# Replacements in a nanobody modelled against ribosomal protein eL30

The site on large ribosomal subunit protein eL30 from a Candidatus Bathyarchaeota archaeon mixes nonpolar side chains, charges of both signs and exposed backbone. A binder must cover the nonpolar surface without stranding the polar groups beside it. Here the binder is a nanobody, and every structure and shift in affinity comes from computation, not experiment.

Target: MSTVEISRSILNAVRTGRVYIGSKSTLKSVMFRRVRLVILAENTPKDLADSISYYCKLAGIPIYIYKGSSIELGRVCGKPFPVSALGIRDPGDSNILELVSMELG

Starting nanobody: QVQLQESGGGLVQPGGSLTLSCAASGYGFFLVRTGWFRQAPGKENEGVAAINAITGKATYADSVKGRFTISRDNAKDTVYLRMNSLKPEDTAIYYCASRVQALYSNSLEDYWGQGTQVTVSS

The two are predicted to dock like this:
């Protein structure tokens, strides 16, 4: 599995699905159990990653670590700003859940 | 560290039902893929059922399709195996096993429970 495949799938999910973008939006979505998957950038600040991870554990929501910085993940999402976290509620036409499942095993 | 503990085994008459539970304990993990395996006396270990937490898909051995149902409680890190229409052939030690993701890692580790005995006899 390549970073290119994951990145294309993330963009497709953003375009065709329901995705919460940004650390605050993602954290809130996890707390309300609205998402099926969280994706974090490699450089997500520790305090934020810990908070998101805590609520993901309580809700049973898996986390995937995108192999790239928040700048790269922001570009992947088609955003002009860094993205440290995103939450996928509905993958839309993307195969992101399948790709992540294969990557995590 | 993650620990898996099975429960719910026991003695049941043919045609009866049991529900097995696999409870995971520990901190900082997700059960990505959890399955039930069984070993009857004199036989090799056999996969029975598995559930993928990310995709939600369940798979079953042909010998248990239609009789067994695997499910997952998203919030409690617990996986269940509901066994209906039990036959003497289902007598075995049932093991829970899981591929587990640690926090902040895409790496997985395999964990096994200690097993629970299911005996189906008159």
């Amino acid at each position: 599995m390549s970073t290119v495949e994951i990145s294309r799938s993330i963009l497709n999910a953003v375009r065709t699905g329901r995705v919460y973008i940004g650390s605050k939006s993602t954290l809130k979505s996890v707390m309300f159990r609205r998402v099926r998957l969280v994706i974090l950038a490699e450089n997500t600040p520790k305090d934020l990653a810990d908070s998101i991870s805590y609520y993901c554990k309580l809700a049973g929501i898996p986390i995937y670590i995108y192999k790239g910085s928040s700048i790269e993940l922001g570009r992947v999402c088609g955003k002009p700003f860094p993205v440290s976290a995103l939450g996928i509620r509905d993958p839309g036409d993307s195969n992101i859940l399948e790709l992540v499942s294969m990557e995590l095993g | 560290q993650v620990q898996l503990q099975e429960s719910g085994g026991g003695l049941v008459q043919p045609g009866g039902s049991l529900t097995l539970s696999c409870a995971a304990s520990g901190y900082g993990f997700f059960l990505v893929r959890t399955g039930w395996f069984r070993q009857a006396p004199g036989k090799e270990n056999e996969g029975v059922a598995a559930i993928n937490a990310i995709t939600g898909k369940a798979t079953y051995a042909d010998s248990v399709k239609g009789r067994f149902t695997i499910s997952r409680d998203n919030a409690k890190d617990t996986v269940y195996l509901r066994m209906n229409s039990l036959k003497p052939e289902d007598t075995a030690i049932y093991y829970c096993a899981s591929r587990v993701q640690a926090l902040y890692s895409n790496s997985l580790e395999d964990y096994w429970g200690q097993g629970t005995q299911v005996t189906v006899s008159s």

Numbering runs sequentially along each chain, not by an antibody scheme. Each round alters the template, the best design so far. Residues belong to the nanobody unless assigned to the target.

## Round 1: Q101M/N106K/L108S

In CDR3, Gln101 and Asn106 hydrogen-bond to the backbone of target Ile63 and Ile65, respectively, and Leu108 lies against target Leu104 and Gly105. The variant scores about level with the template, which stays. Both bonds vanish and Ser108 only grazes the target, but new packing by Phe30, Val32 and Leu103 may compensate.

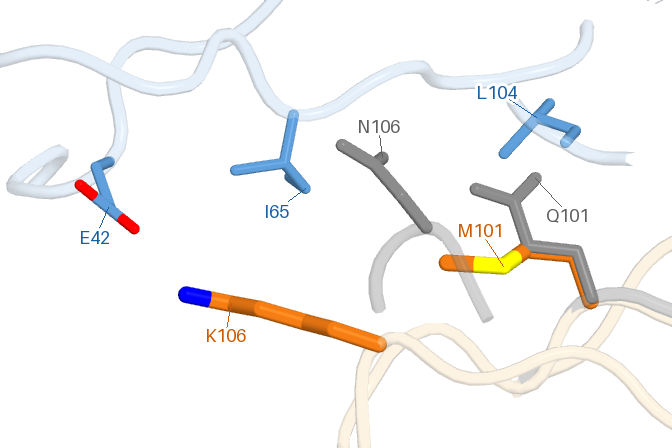
N106K and Q101M near target Glu42, Ile65 and Leu104, with the old binder laid onto the new pose; old side chains are gray, new ones orange and target residues blue. Throughout, dashed lines are the polar contacts of just the one model drawn; the discussion ignores those that don't recur across predictions.

## Round 2: I54N

Ile54 in CDR2 rests on target Pro62, Leu97, Ser101 and Leu104. The replacement is expected to reduce affinity and is dropped. No reliable pose emerges, plausibly because an amide suits this largely nonpolar patch poorly.

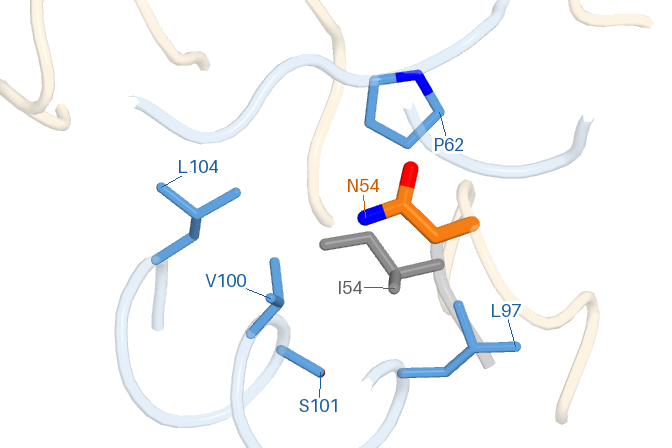
I54N laid onto the earlier pose, with target Pro62, Leu97 and Leu104.

## Round 3: I54T

Threonine keeps the branching of Ile54 at the same patch, but is shorter and carries a hydroxyl. It scores below the template. The pose is again uncertain, suggesting that branching cannot substitute for nonpolar bulk.

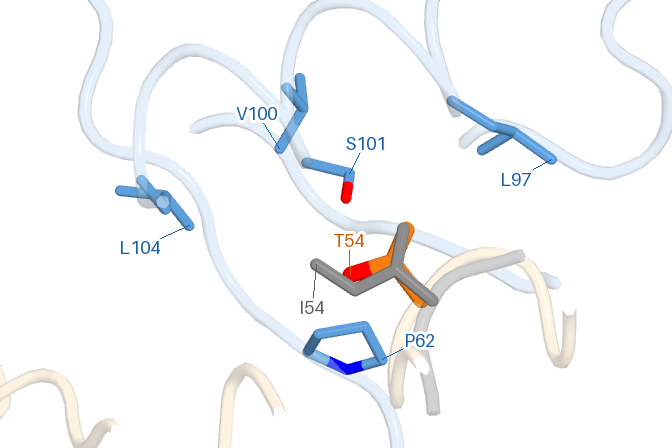
I54T beside target Pro62, Leu97 and Leu104.

## Round 4: I54V/T55H/Y104W

Besides Ile54, this round changes Thr55, which brushes target Arg36, Leu97 and Ser101, and CDR3 Tyr104, which contacts target Ala49. The result is a predicted loss, and the template stands. Valine may underfill the patch, but without a dependable pose the cause remains open.

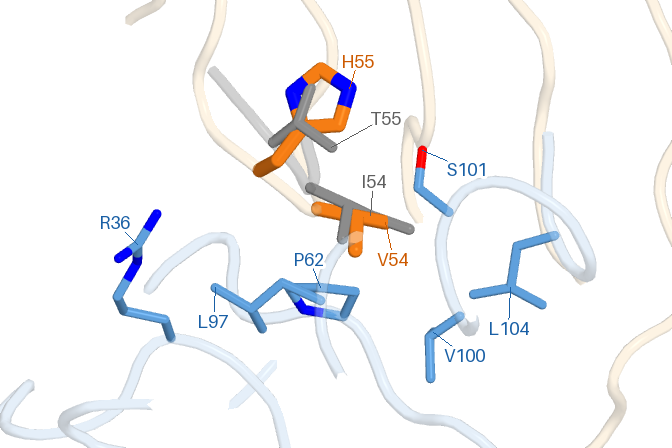
I54V and T55H near target Arg36, Pro62 and Leu97.

## Round 5: G56E

Gly56 in CDR2 makes no lasting target contact. Glutamate is expected to enhance affinity greatly, and the variant becomes the template. Glu56 forms a salt bridge with target Arg36, the likely source of the gain.

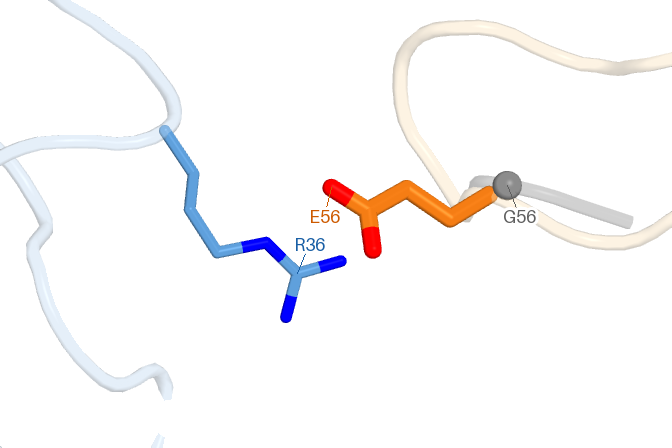
G56E with target Arg36.

## Round 6: N52S/K57G

In CDR2, Asn52 hydrogen-bonds to target Ser101, and Lys57 pairs with target Glu98. A large predicted loss leaves the template unchanged. The complex cannot be modelled confidently; glycine removes the charge and serine may fall short of its partner, but their effects are not separated.

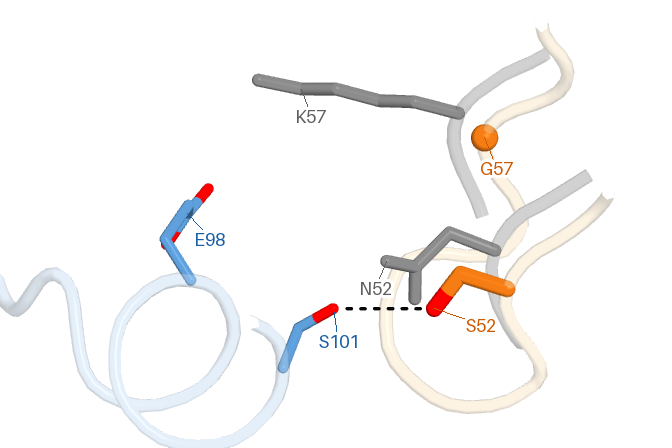
N52S and K57G with target Glu98 and Ser101.

## Round 7: F30V/A58T/E109Y

Phe30 in CDR1 lies against target Ile61, while Ala58 and Glu109 have no stable contacts. The variant scores far below the template and is set aside. Val30 meets target Gly60 and Pro62 instead, and the other two remain uninvolved. Lost bulk may matter, though the contacts hardly explain so large a drop.

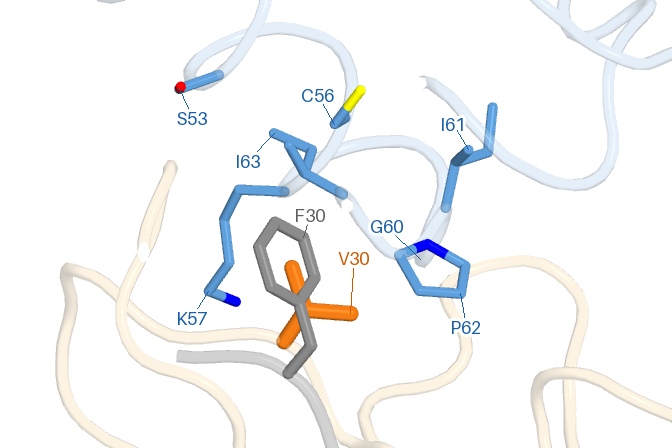
F30V near target Gly60, Ile61 and Pro62.

## Round 8: R99K/A102G/Y104I

In CDR3, Arg99 grazes target Gly105 and Ala102 has no steady partner. Tyr104 covers target Ala49, Asp50 and Ser53, hydrogen-bonding to the aspartate. The set gives a predicted gain and is carried forward.

Ile104 gives up those bonds and packs against target Ala49, Ser53 and Ile65, while Lys99 and Gly102 make only glancing contact. A compact nonpolar group may fit better here, although no replacement is isolated.

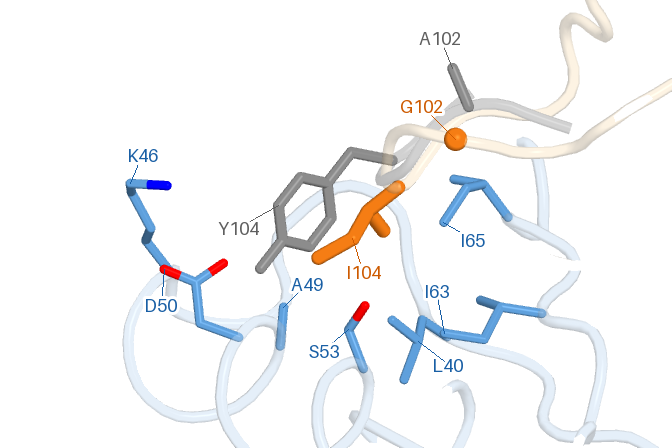
Y104I and A102G near target Ala49, Asp50, Ser53 and Ile65.

## Round 9: E56G/K99R/I104Y

These reversions remove Glu56 from target Arg36, Lys99 from the fringe of target Gly105, and Ile104 from its contacts around target Ala49. Affinity is expected to fall sharply, so the template is kept. Tyr104 regains its bonds to target Asp50, and Arg99 bonds to the backbone of target Gly105. These apparently cannot offset the missing salt bridge.

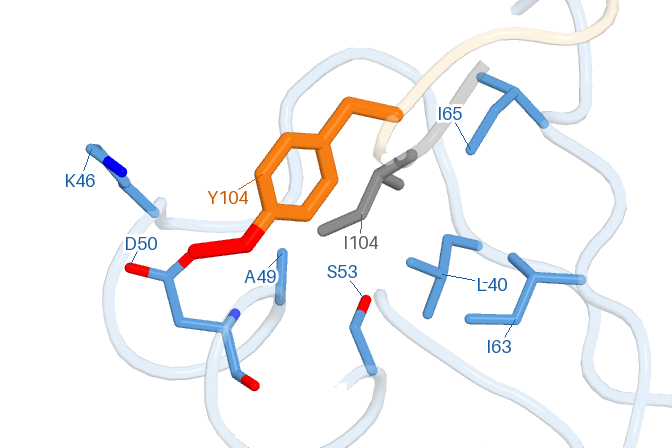
I104Y near target Ala49, Asp50, Ser53 and Ile65.

## Round 10: N52H

Asn52, the hydrogen-bond partner of target Ser101, now changes alone. Histidine scores below the template and is not retained. It touches the serine without bonding, suggesting that the amide has the better geometry.

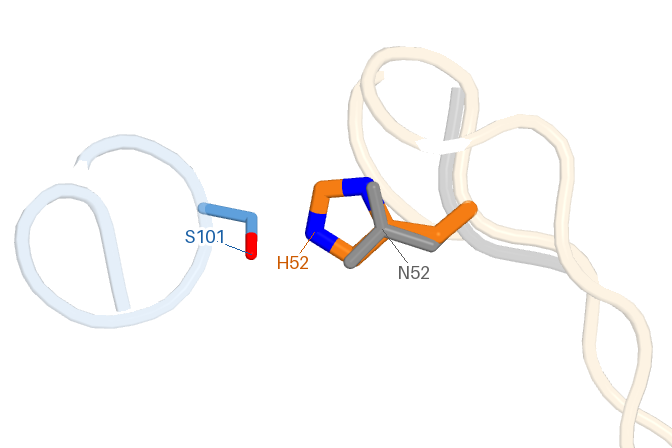
N52H with target Ser101.

## Round 11: G28W/F30I

In CDR1, Gly28 just reaches target Lys57, and Phe30 now rests on target Gly60, Ile61 and Pro62. The pair brings a large predicted gain and enters the template.

Trp28 lies against target Ser53, Lys57 and Ile63 and hydrogen-bonds to the serine's backbone. Ile30 keeps the earlier contacts and adds target Cys56. Broader coverage of this helix and the adjoining loop probably contributes.

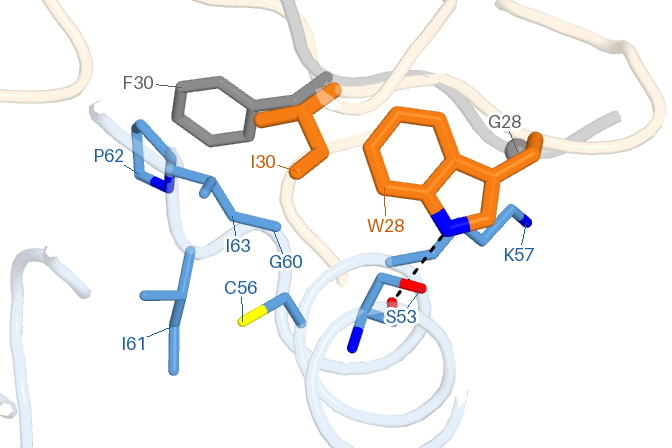
F30I and G28W near target Ser53, Cys56, Lys57 and Pro62.

## Round 12: L108F

Leu108 sits against the target's terminal Leu104 and Gly105. Phenylalanine is expected to reduce affinity strongly and is discarded. It contacts only the leucine, while Arg33 and Asn106 lose hydrogen bonds to the terminal backbone. Since serine was tolerated in round 1, albeit with other replacements, crowding is a plausible cause.

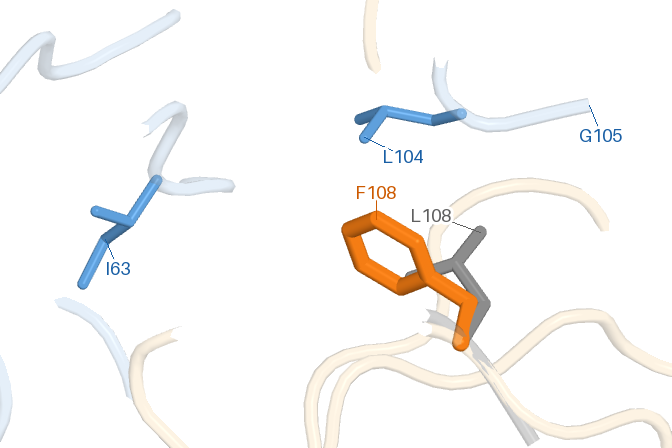
L108F with target Ile63, Leu104 and Gly105.

## Round 13: G26W/R33M/I54R

In CDR1, Gly26 has no regular contact, and Arg33 bonds to the backbone of target Ser101 and Leu104. Ile54 occupies the patch at target Pro62 and Leu97. The variant scores far below the template, which remains. No trustworthy pose results; removing Arg33's donors and placing charge on nonpolar surface could both contribute.

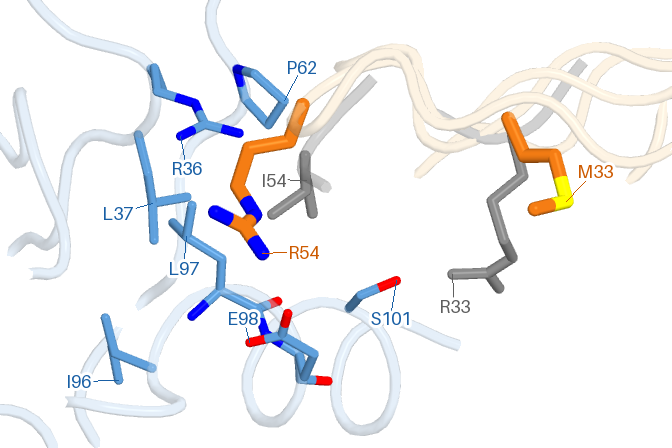
I54R and R33M laid onto the earlier pose, with target Pro62, Leu97 and Ser101.

## Round 14: G26W/E56Y

Gly26 is free of the target, whereas Glu56 both packs and pairs with target Arg36. This combination yields a predicted loss and is not adopted. Tyr56 keeps the packing without the salt bridge, consistent with a need for charge. Trp26 finds no partner and Trp28 loses its hold on target Ser53 and Ile63, so the cause may be shared.

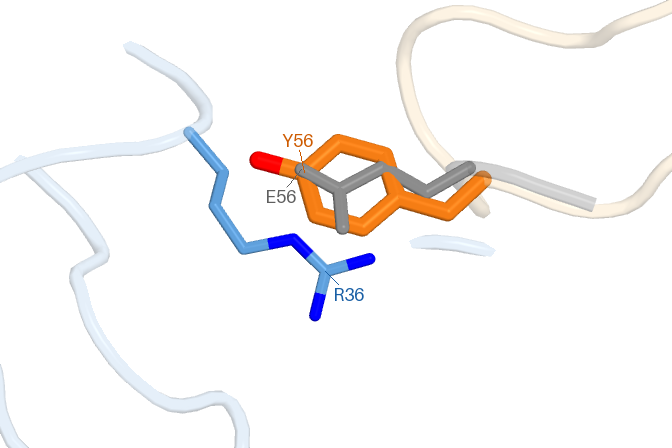
E56Y with target Arg36.

## Round 15: W28Y

Trp28 spans target Ser53, Lys57 and Ile63, bonding to the serine's backbone. Tyrosine is expected to reduce affinity, so tryptophan stays. Tyr28 merely skims target Lys57, implying that the indole's breadth and NH donor matter beyond aromaticity.

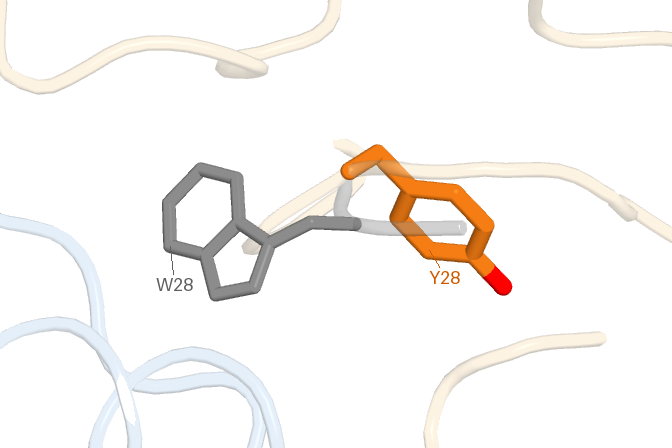
W28Y with the old binder laid onto the new pose; no target residue is near enough to draw.

## Round 16: N106H

Asn106 contacts target Tyr64, Ile65 and Leu104, and bonds to the backbone of target Ile65 and Gly105. A large predicted loss follows, and the template holds. The pose shifts, His106 meets only target Ile63, and Trp28 leaves target Ser53. Lysine also lost the Ile65 bond in round 1 without a net penalty, so the rigid ring's fit may be the greater problem.

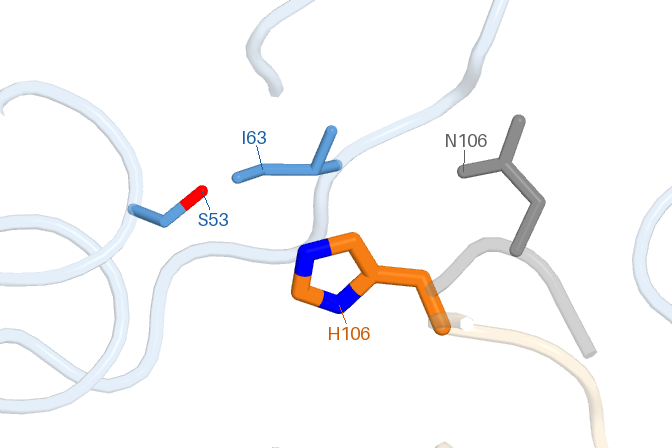
N106H with target Ser53 and Ile63, the old binder laid onto the new pose.

## Round 17: I30N/E56G/S105G

Ile30 covers target Cys56 and Gly60 through Pro62, Glu56 pairs with target Arg36, and Ser105 in CDR3 brushes target Ile63 and Ile65. The variant scores far below the template and is dropped. Its pose is unresolved. Losing the salt bridge probably hurts, and a polar residue at position 30 may add to the cost.

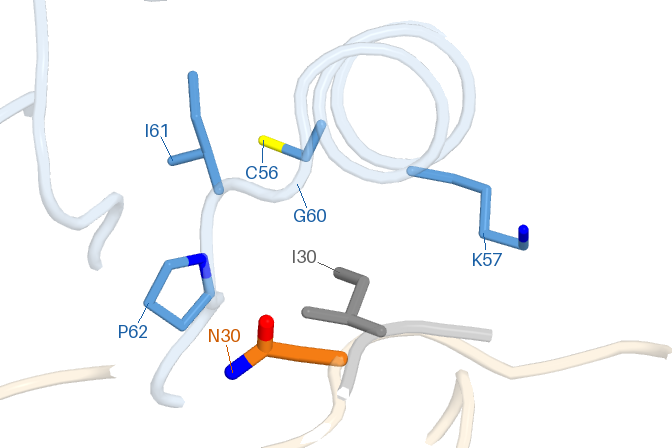
I30N near target Cys56, Gly60, Ile61 and Pro62.

## The final design

The best design is the template from round 11, carrying G28W/F30I/G56E/R99K/A102G/Y104I. It scores far above the starting nanobody, with a confidently modelled interface.

Final nanobody: QVQLQESGGGLVQPGGSLTLSCAASGYWFILVRTGWFRQAPGKENEGVAAINAITEKATYADSVKGRFTISRDNAKDTVYLRMNSLKPEDTAIYYCASKVQGLISNSLEDYWGQGTQVTVSS

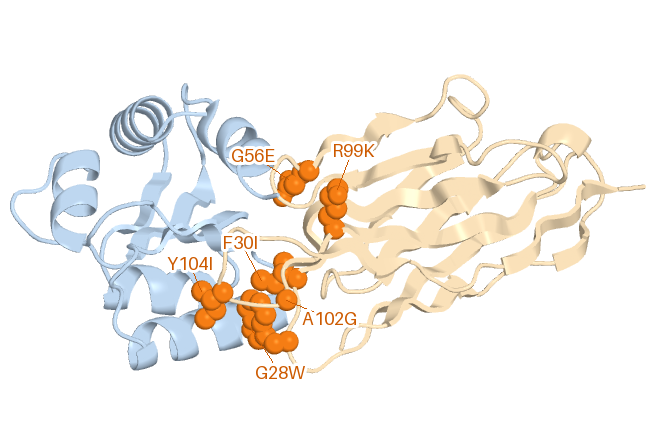
The final complex, target pale blue and binder pale orange, with side chains that differ from the start as orange spheres.

## What the target wants

The predictions favor an acidic residue at position 56 facing target Arg36, tryptophan at 28 against target Ser53 and Lys57, and isoleucine at 54 on target Pro62 and Leu97. Asn52 suits target Ser101, while Asn106 and Leu108 fit against the target's strand and terminus.

Evidence from combined replacements more tentatively supports nonpolar isoleucines at 30 and 104, Lys57 opposite target Glu98, and Arg33 as a donor to the target backbone. The modelled results argue against polar side chains at 54, losing the charge at 56, tyrosine at 28, and rings at 52, 106 or 108.